The target is a winged helix-turn-helix transcriptional regulator from a Nitrospirota bacterium.

Target sequence: MARVEEIQTMNTARQNEDLKGVCKETAKLFKILSNSVRLEILCHILSRKEICVKNLTEFLGRRQANVSQHLAILRNTGIIDFTRRENYVCYFLKDKKLVKLLMEFKSTIGKSRMIDFCREDGRGILVEQKFKLITAK

Starting minibinder: HSAAAMQALAQLAFQIAVIMVAVEEGRPVRAALQNLLRQVLSFLDQNPNLSEEERDIVKRIIEKAKKIYEERLKEDPEAKEIKRLIEELEKRLS

The predicted pose of the binder on its target:
Amino acid sequence: MARVEEIQTMNTARQNEDLKGVCKETAKLFKILSNSVRLEILCHILSRKEICVKNLTEFLGRRQANVSQHLAILRNTGIIDFTRRENYVCYFLKDKKLVKLLMEFKSTIGKSRMIDFCREDGRGILVEQKFKLITAK
Amino acid sequence: HSAAAMQALAQLAFQIAVIMVAVEEGRPVRAALQNLLRQVLSFLDQNPNLSEEERDIVKRIIEKAKKIYEERLKEDPEAKEIKRLIEELEKRLS
Repeated sequence: MARVEEIQTMNTARQNEDLKGVCKETAKLFKILSNSVRLEILCHILSRKEICVKNLTEFLGRRQANVSQHLAILRNTGIIDFTRRENYVCYFLKDKKLVKLLMEFKSTIGKSRMIDFCREDGRGILVEQKFKLITAK
Repeated sequence: HSAAAMQALAQLAFQIAVIMVAVEEGRPVRAALQNLLRQVLSFLDQNPNLSEEERDIVKRIIEKAKKIYEERLKEDPEAKEIKRLIEELEKRLS
């Protein structure tokens, strides 16, 4: 009897921790990915294994300061990292789990909102967003 | 079509994506999946007039949840509530 109660108690604690873990991961990823510039950045990195800042700013058509701000957010959360190649800083995906998450998210949200979000040829360009994803304000 | 409704749908879509990755990693997901399905039901209660696009997002969440149930939880006696929630949600969307 004591062993059965102990096993049941351990199973309940593991279920609660798994629920907390999923909720925490979901909230963190949603915050990070709720900005269209960050989604575009990640799409380009996913498509190309890595991308240098110069090419990324050209693809996004945004000022380097704005792109760098979002790159810093993504790096500080452990999603991307960089290496130096000659005179360039180039970013790569640090977390392969995020690839799987983005593909599942894209398939759920639907192609009409994310039609160019993560194109296979690595030339993905986000279609203009009709909805504002809420960022922390 | 409020921005709040789409934000809630995006959060639900991220949750099912996280759960699907956790299944691939062999992590137990019954409690997380049940919680997600309850949130979807609450979302439908609070948003009775969804666009066709928003309804399609909800349907895809439910289809993915049903796939997880059928492949991993069908024989789990503690997953009966998940089955009930899926059936209720499918009825709401028919």

All structures and binding outcomes here are computed predictions, and none has been measured.

## Round 1

Does the binder's Ala17Glu+Glu25Thr variant bind less or more avidly than the starting design?

Far less avidly, by prediction. Binder Ala17 nestles against target Leu101, Glu104 and Phe105, and binder Glu25 against target Lys97, but the variant cannot be placed reliably. A glutamate probably suits that tight, partly oily, partly acidic site poorly, though either mutation could be responsible. The start remains the working design.

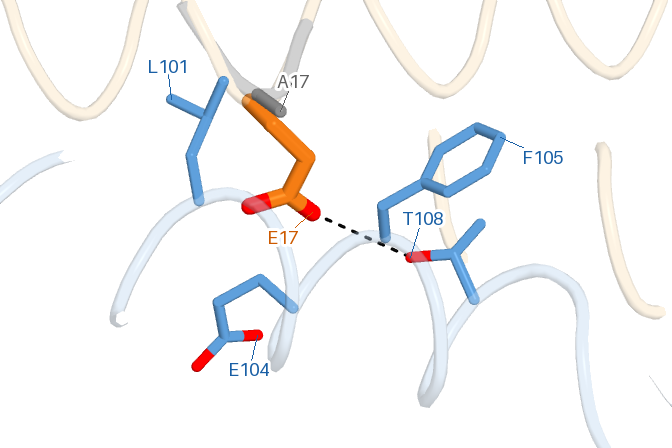
Ala17Glu near target Leu101, Glu104 and Phe105, with the old side chain gray, the new one orange and target residues blue. Only one of the repeated predictions is pictured each time, with dashes for its possible hydrogen bonds; the text follows the consensus of the predictions, so the two can differ.

## Round 2

Does Arg30His weaken or strengthen association with the target?

It is predicted to do neither, and is dropped. Arginine and histidine alike only graze target Gln15 from the binder's second helix, so little seems at stake.

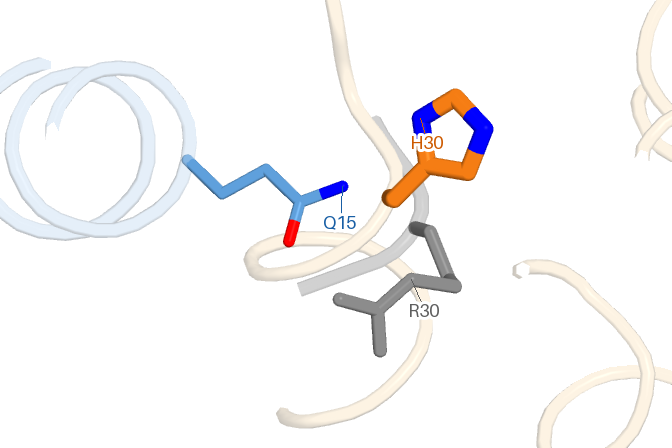
Arg30His near target Gln15.

## Round 3

How would you rate Gln7Ala as a modification?

Most likely neutral for predicted binding. Neither side chain makes lasting contact with the target from this spot in the binder's first helix. Glutamine stays.

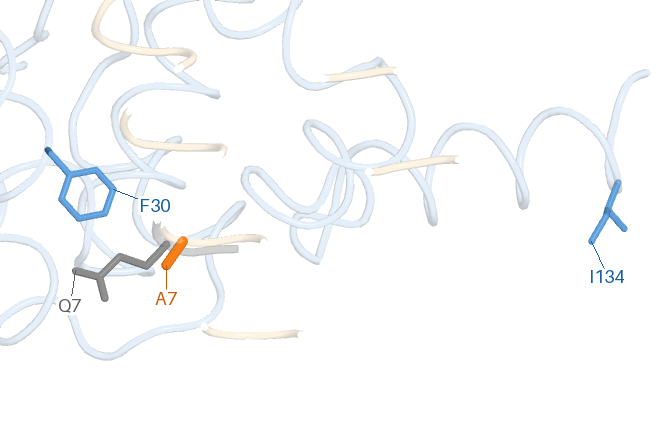
Gln7Ala with target Phe30 and Ile134.

## Round 4

Does Gln11Asn+Ile57Leu bind less or more avidly than the working design?

About equally avidly, as modelled, so it is set aside. Binder position 11 still meets target Phe30, and position 57, in the binder's third helix, still meets target Ile109. Both swaps preserve side-chain chemistry, which may explain the tolerance.

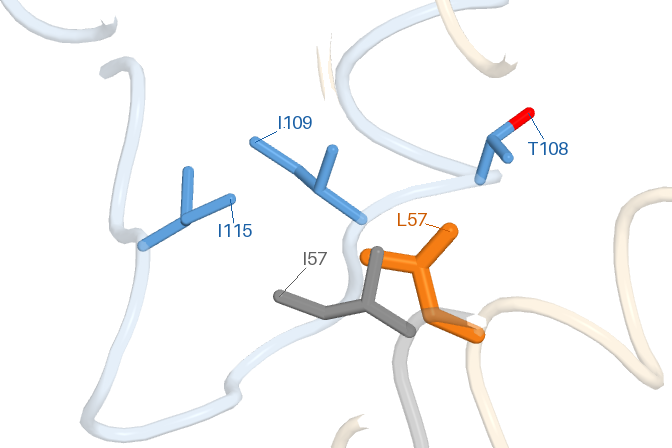
Ile57Leu with target Thr108, Ile109 and Ile115.

## Round 5

Does Ala10Trp+Val21Asp weaken or strengthen the association?

It weakens it greatly in the prediction, leaving no dependable binding arrangement, and is rejected. Binder Ala10 lies against target Phe105, and binder Val21 against target Lys97, Lys100 and Leu101. Tryptophan may be too bulky, or aspartate may sacrifice nonpolar packing despite the nearby lysines.

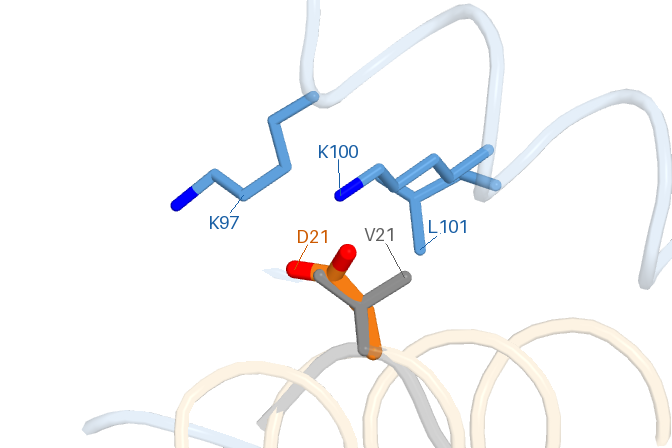
Val21Asp, overlaid on the earlier design's pose, with target Lys97, Lys100 and Leu101.

## Round 6

How does Arg27Lys+Pro28Thr rate?

Probably neutral for computed binding, so it is not kept. At the start of the binder's second helix, Lys27 loses arginine's salt bridge to target Glu25 and stays near the like-charged target Lys97. Binder Thr28 only brushes target Asp18, where proline rested. These losses appear to cost little.

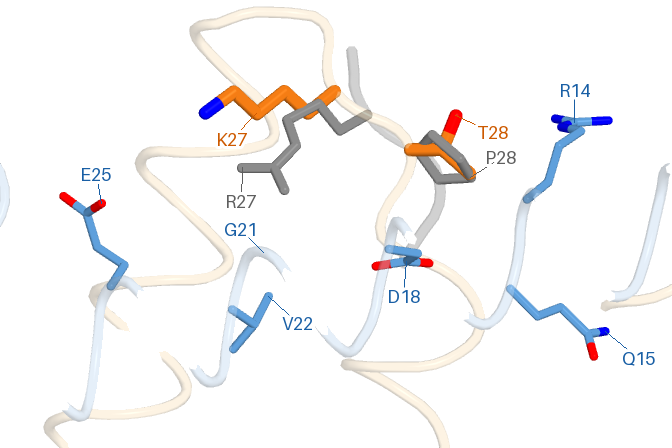
Arg27Lys+Pro28Thr with target Arg14, Asp18 and Glu25.

## Round 7

Would Phe14His bind less or more avidly?

Far less avidly, the prediction says, and phenylalanine stays. In the binder's first helix, Phe14 sits among target Phe30, Leu33 and Phe105. With histidine the binder docks differently, bringing that position to target Val127 and Phe131. The smaller, more polar ring presumably cannot anchor it in the original hydrophobic patch.

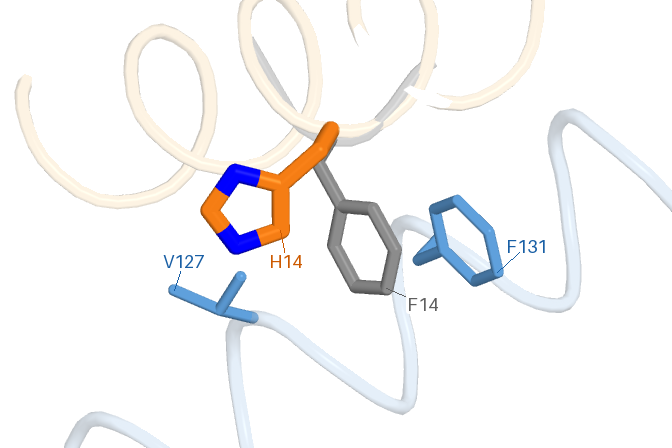
Phe14His with target Val127 and Phe131, the old binder overlaid on the new pose.

## Round 8

Does Ala22Lys weaken or strengthen the association?

It strengthens the predicted association and enters the working design. Ala22, at the end of the binder's first helix, has no persistent target contact. Lysine reaches target Val22 and forms a salt bridge with target Glu25, replacing the one from binder Arg27. Binder Ile19 also gains contact with target Val22. Lysine's long stem and charged tip plausibly suit this mixed surface.

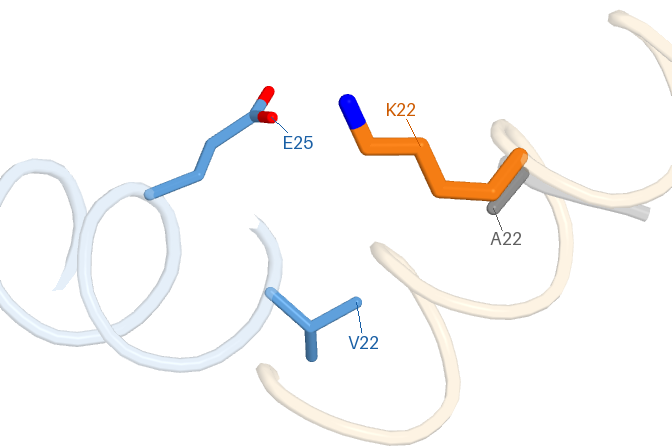
Ala22Lys with target Val22 and Glu25.

## Round 9

How would you judge Ala13Thr+Ala17Val?

Most likely harmful to predicted binding, so both alanines stay. Binder Thr13 keeps target Phe105 and Thr108 but loses Ile109, while binder Val17 keeps alanine's partners. Elsewhere, binder Val21 parts from target Lys100, and binder Ile61 from target Thr108. One or both branched side chains may prop the helices apart.

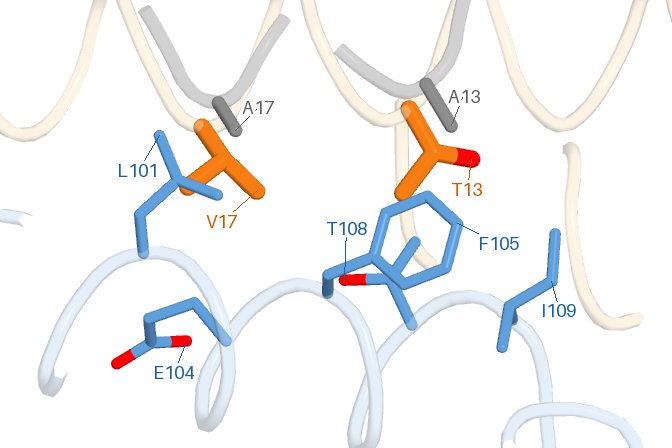
Ala13Thr+Ala17Val with target Leu101, Glu104, Phe105, Thr108 and Ile109.

## Round 10

Is Glu25Lys+Val29Ile a less or more avid binder than the working design?

It is predicted to be far less avid, with no trustworthy placement, and is discarded. Glu25, in a binder loop, forms a salt bridge with target Lys97, whereas binder Val29 hardly reaches target Gln15. Reversing the charge could turn attraction into repulsion, though that mutation is not tested alone.

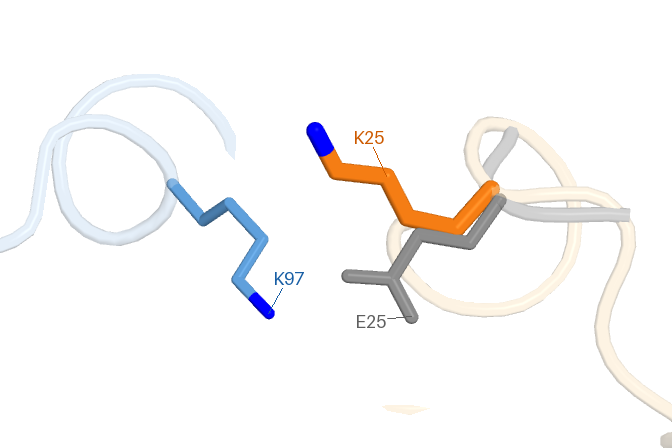
Glu25Lys, overlaid on the earlier design's pose, with target Lys97.

## Round 11

Does Glu25Ile+Ala32Leu loosen or tighten the association?

It loosens it, as computed, and is dropped. Binder Ile25 still touches target Lys97 but cannot form the salt bridge. Binder Ala32 rests on target Leu19 and Val22, contacts that leucine loses as the binder shifts. Lost charge pairing and added bulk are both plausible causes.

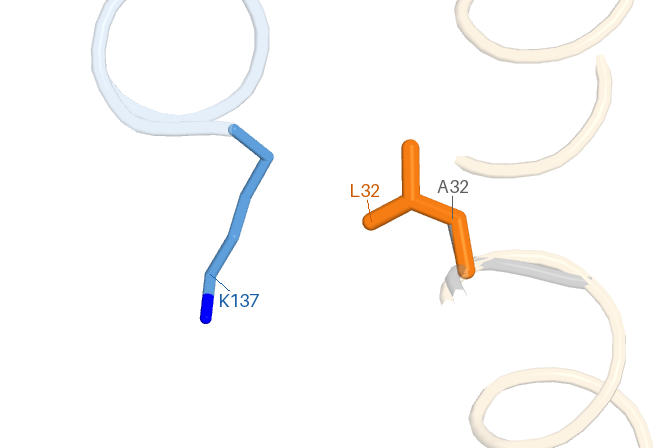
Ala32Leu with target Lys137, the old binder overlaid on the new pose.

## Round 12

How would you rate Gln11Tyr+Pro28Val?

Most likely beneficial for predicted binding, and both mutations are carried forward. Binder Tyr11 keeps glutamine's contact with target Phe30 and adds target Thr26. Binder Val28, like proline in the working design, only skims target Asp18. The broad aromatic ring is the likelier contributor, but the pairing leaves that unproven.

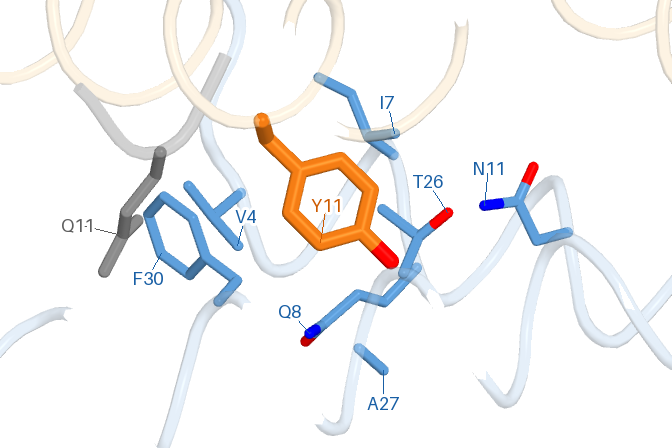
Gln11Tyr with target Thr26, Ala27 and Phe30.

## Round 13

Does Gln46Glu bind less or more avidly?

About equally avidly, by prediction, so glutamine stays. Neither residue engages the target steadily from the end of the binder's second helix, leaving the new charge without a partner there.

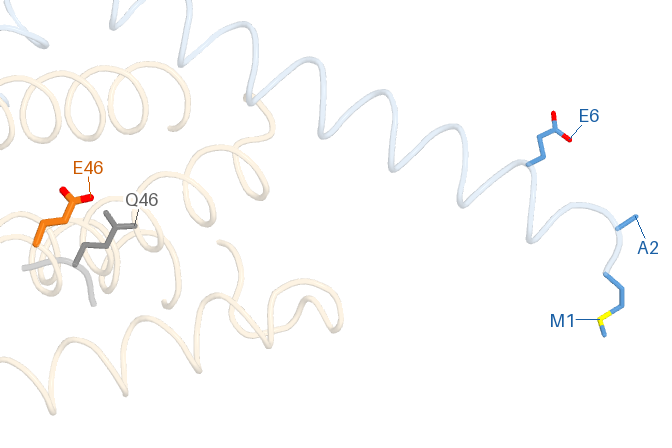
Gln46Glu with target Met1, Ala2 and Glu6.

## Round 14

Does Ala32Arg weaken or strengthen the association?

It sharply weakens the modelled association and is rejected. Like alanine, binder Arg32 touches target Val22 and hydrogen-bonds with target Asp18, but it loses target Leu19. The binder shifts, separating its Tyr11 from target Thr26 and its Ala17 from target Leu101. Together with the leucine variant, this suggests that position 32 has little room.

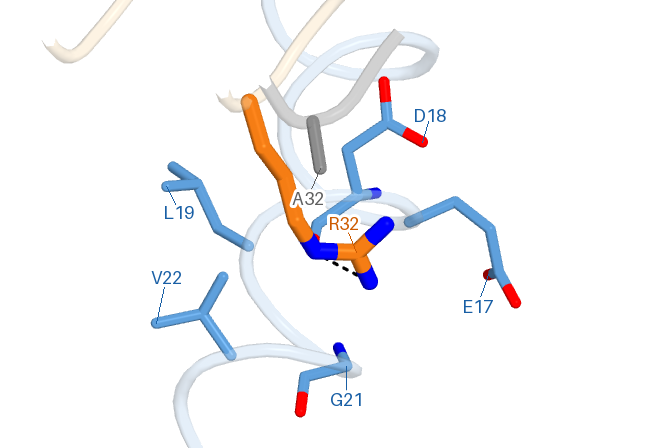
Ala32Arg with target Asp18, Leu19 and Val22.

## Round 15

How does Asn47Tyr rate as a modification?

Probably neutral for predicted binding, and it is not adopted. This binder loop position has no stable target contact with either side chain, so the ring apparently adds nothing.

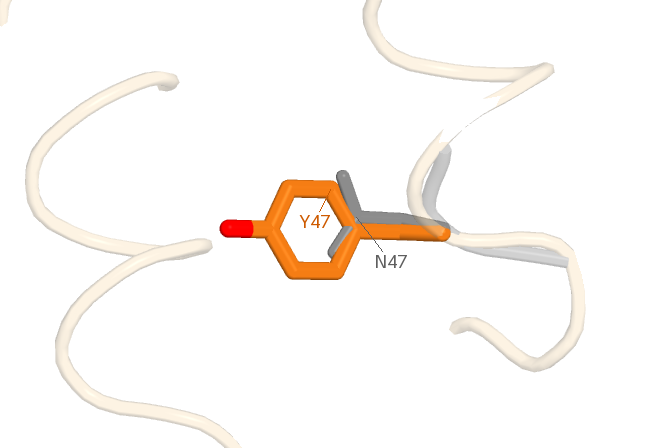
Asn47Tyr, the old binder overlaid on the new pose, with no target residue near enough to draw.

## Round 16

Does Gly26Lys+Asn35Arg bind less or more avidly?

More avidly, as computed, and it becomes the working design. In the binder's second helix, Arg35 keeps asparagine's contact with target Leu19 and extends to target Cys23, while position 26 has no steady partner before or after. The binder shifts, its Lys22 pairing with target Asp95 and its Phe14 reaching target Thr26, although its Ala17 leaves target Leu101. Arginine's reach or the new seating may help, but neither mutation is isolated.

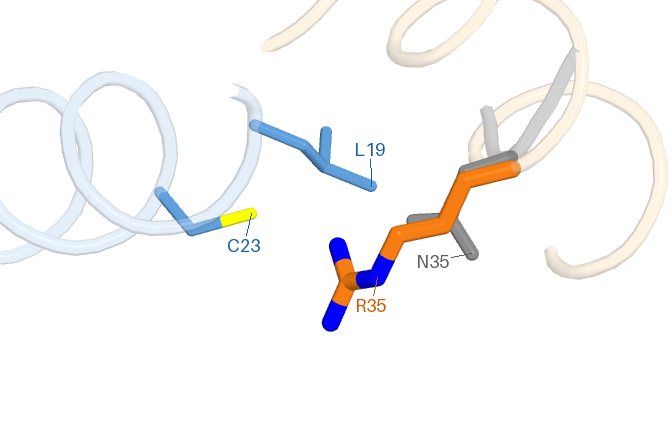
Asn35Arg with target Leu19 and Cys23, the old binder overlaid on the new pose.

## Round 17

Does Tyr11Asp+Ile16Ala weaken or strengthen the association?

It is expected to weaken it, and is dropped. Binder Tyr11 spans target Thr26, Ala27 and Phe30, whereas aspartate retains only Phe30. Binder Ala16 gives up isoleucine's glancing contact with target Thr108. A short, charged side chain probably covers tyrosine's patch poorly, though losing isoleucine may also matter.

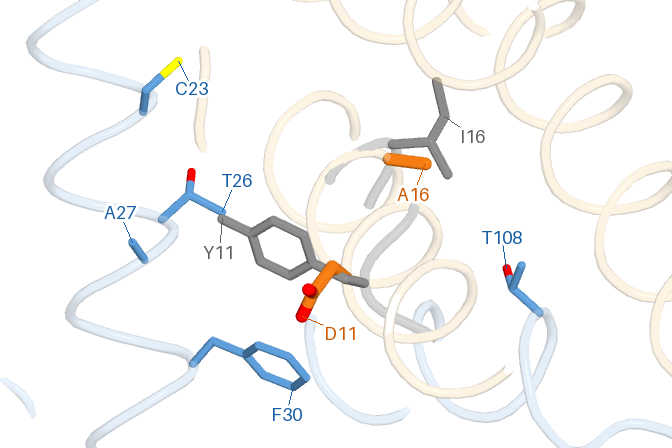
Tyr11Asp+Ile16Ala with target Thr26, Ala27, Phe30 and Thr108.

## What the target wants

The best design carries Gln11Tyr+Ala22Lys+Gly26Lys+Pro28Val+Asn35Arg. Its interface is modelled with confidence, and its predicted binding is far better than the starting design's.

Final sequence: HSAAAMQALAYLAFQIAVIMVKVEEKRVVRAALQRLLRQVLSFLDQNPNLSEEERDIVKRIIEKAKKIYEERLKEDPEAKEIKRLIEELEKRLS

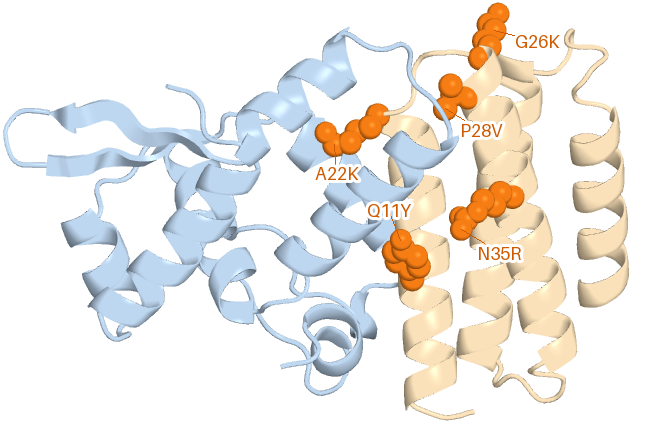
The final complex, with the target pale blue, the binder pale orange and side chains that differ from the start as orange spheres.

The predictions favor a binder whose first helix covers the target's hydrophobic face around Phe30, Leu33, Leu101 and Phe105. On the binder, that means a nonpolar aromatic ring at position 14 and, judging from paired mutations, tyrosine at 11, small residues at 13 and 17, and a nonpolar one at 21.

Around this core, they favor binder Lys22 within reach of a target acid, a small residue at 32 and, less certainly, Glu25 and Arg35. The binder's third helix adds nonpolar packing from Ile57 onto target Ile109, plus polar links from binder Glu53, Arg60 and Lys64, whose importance is untested.

The predictions argue against polar or charged replacements in the core, bulk where the helices meet closely, and probably removal of the binder's negative charge at 25. Mutations that stay largely clear of the target, as at binder positions 7, 30, 46 and 47, make little predicted difference.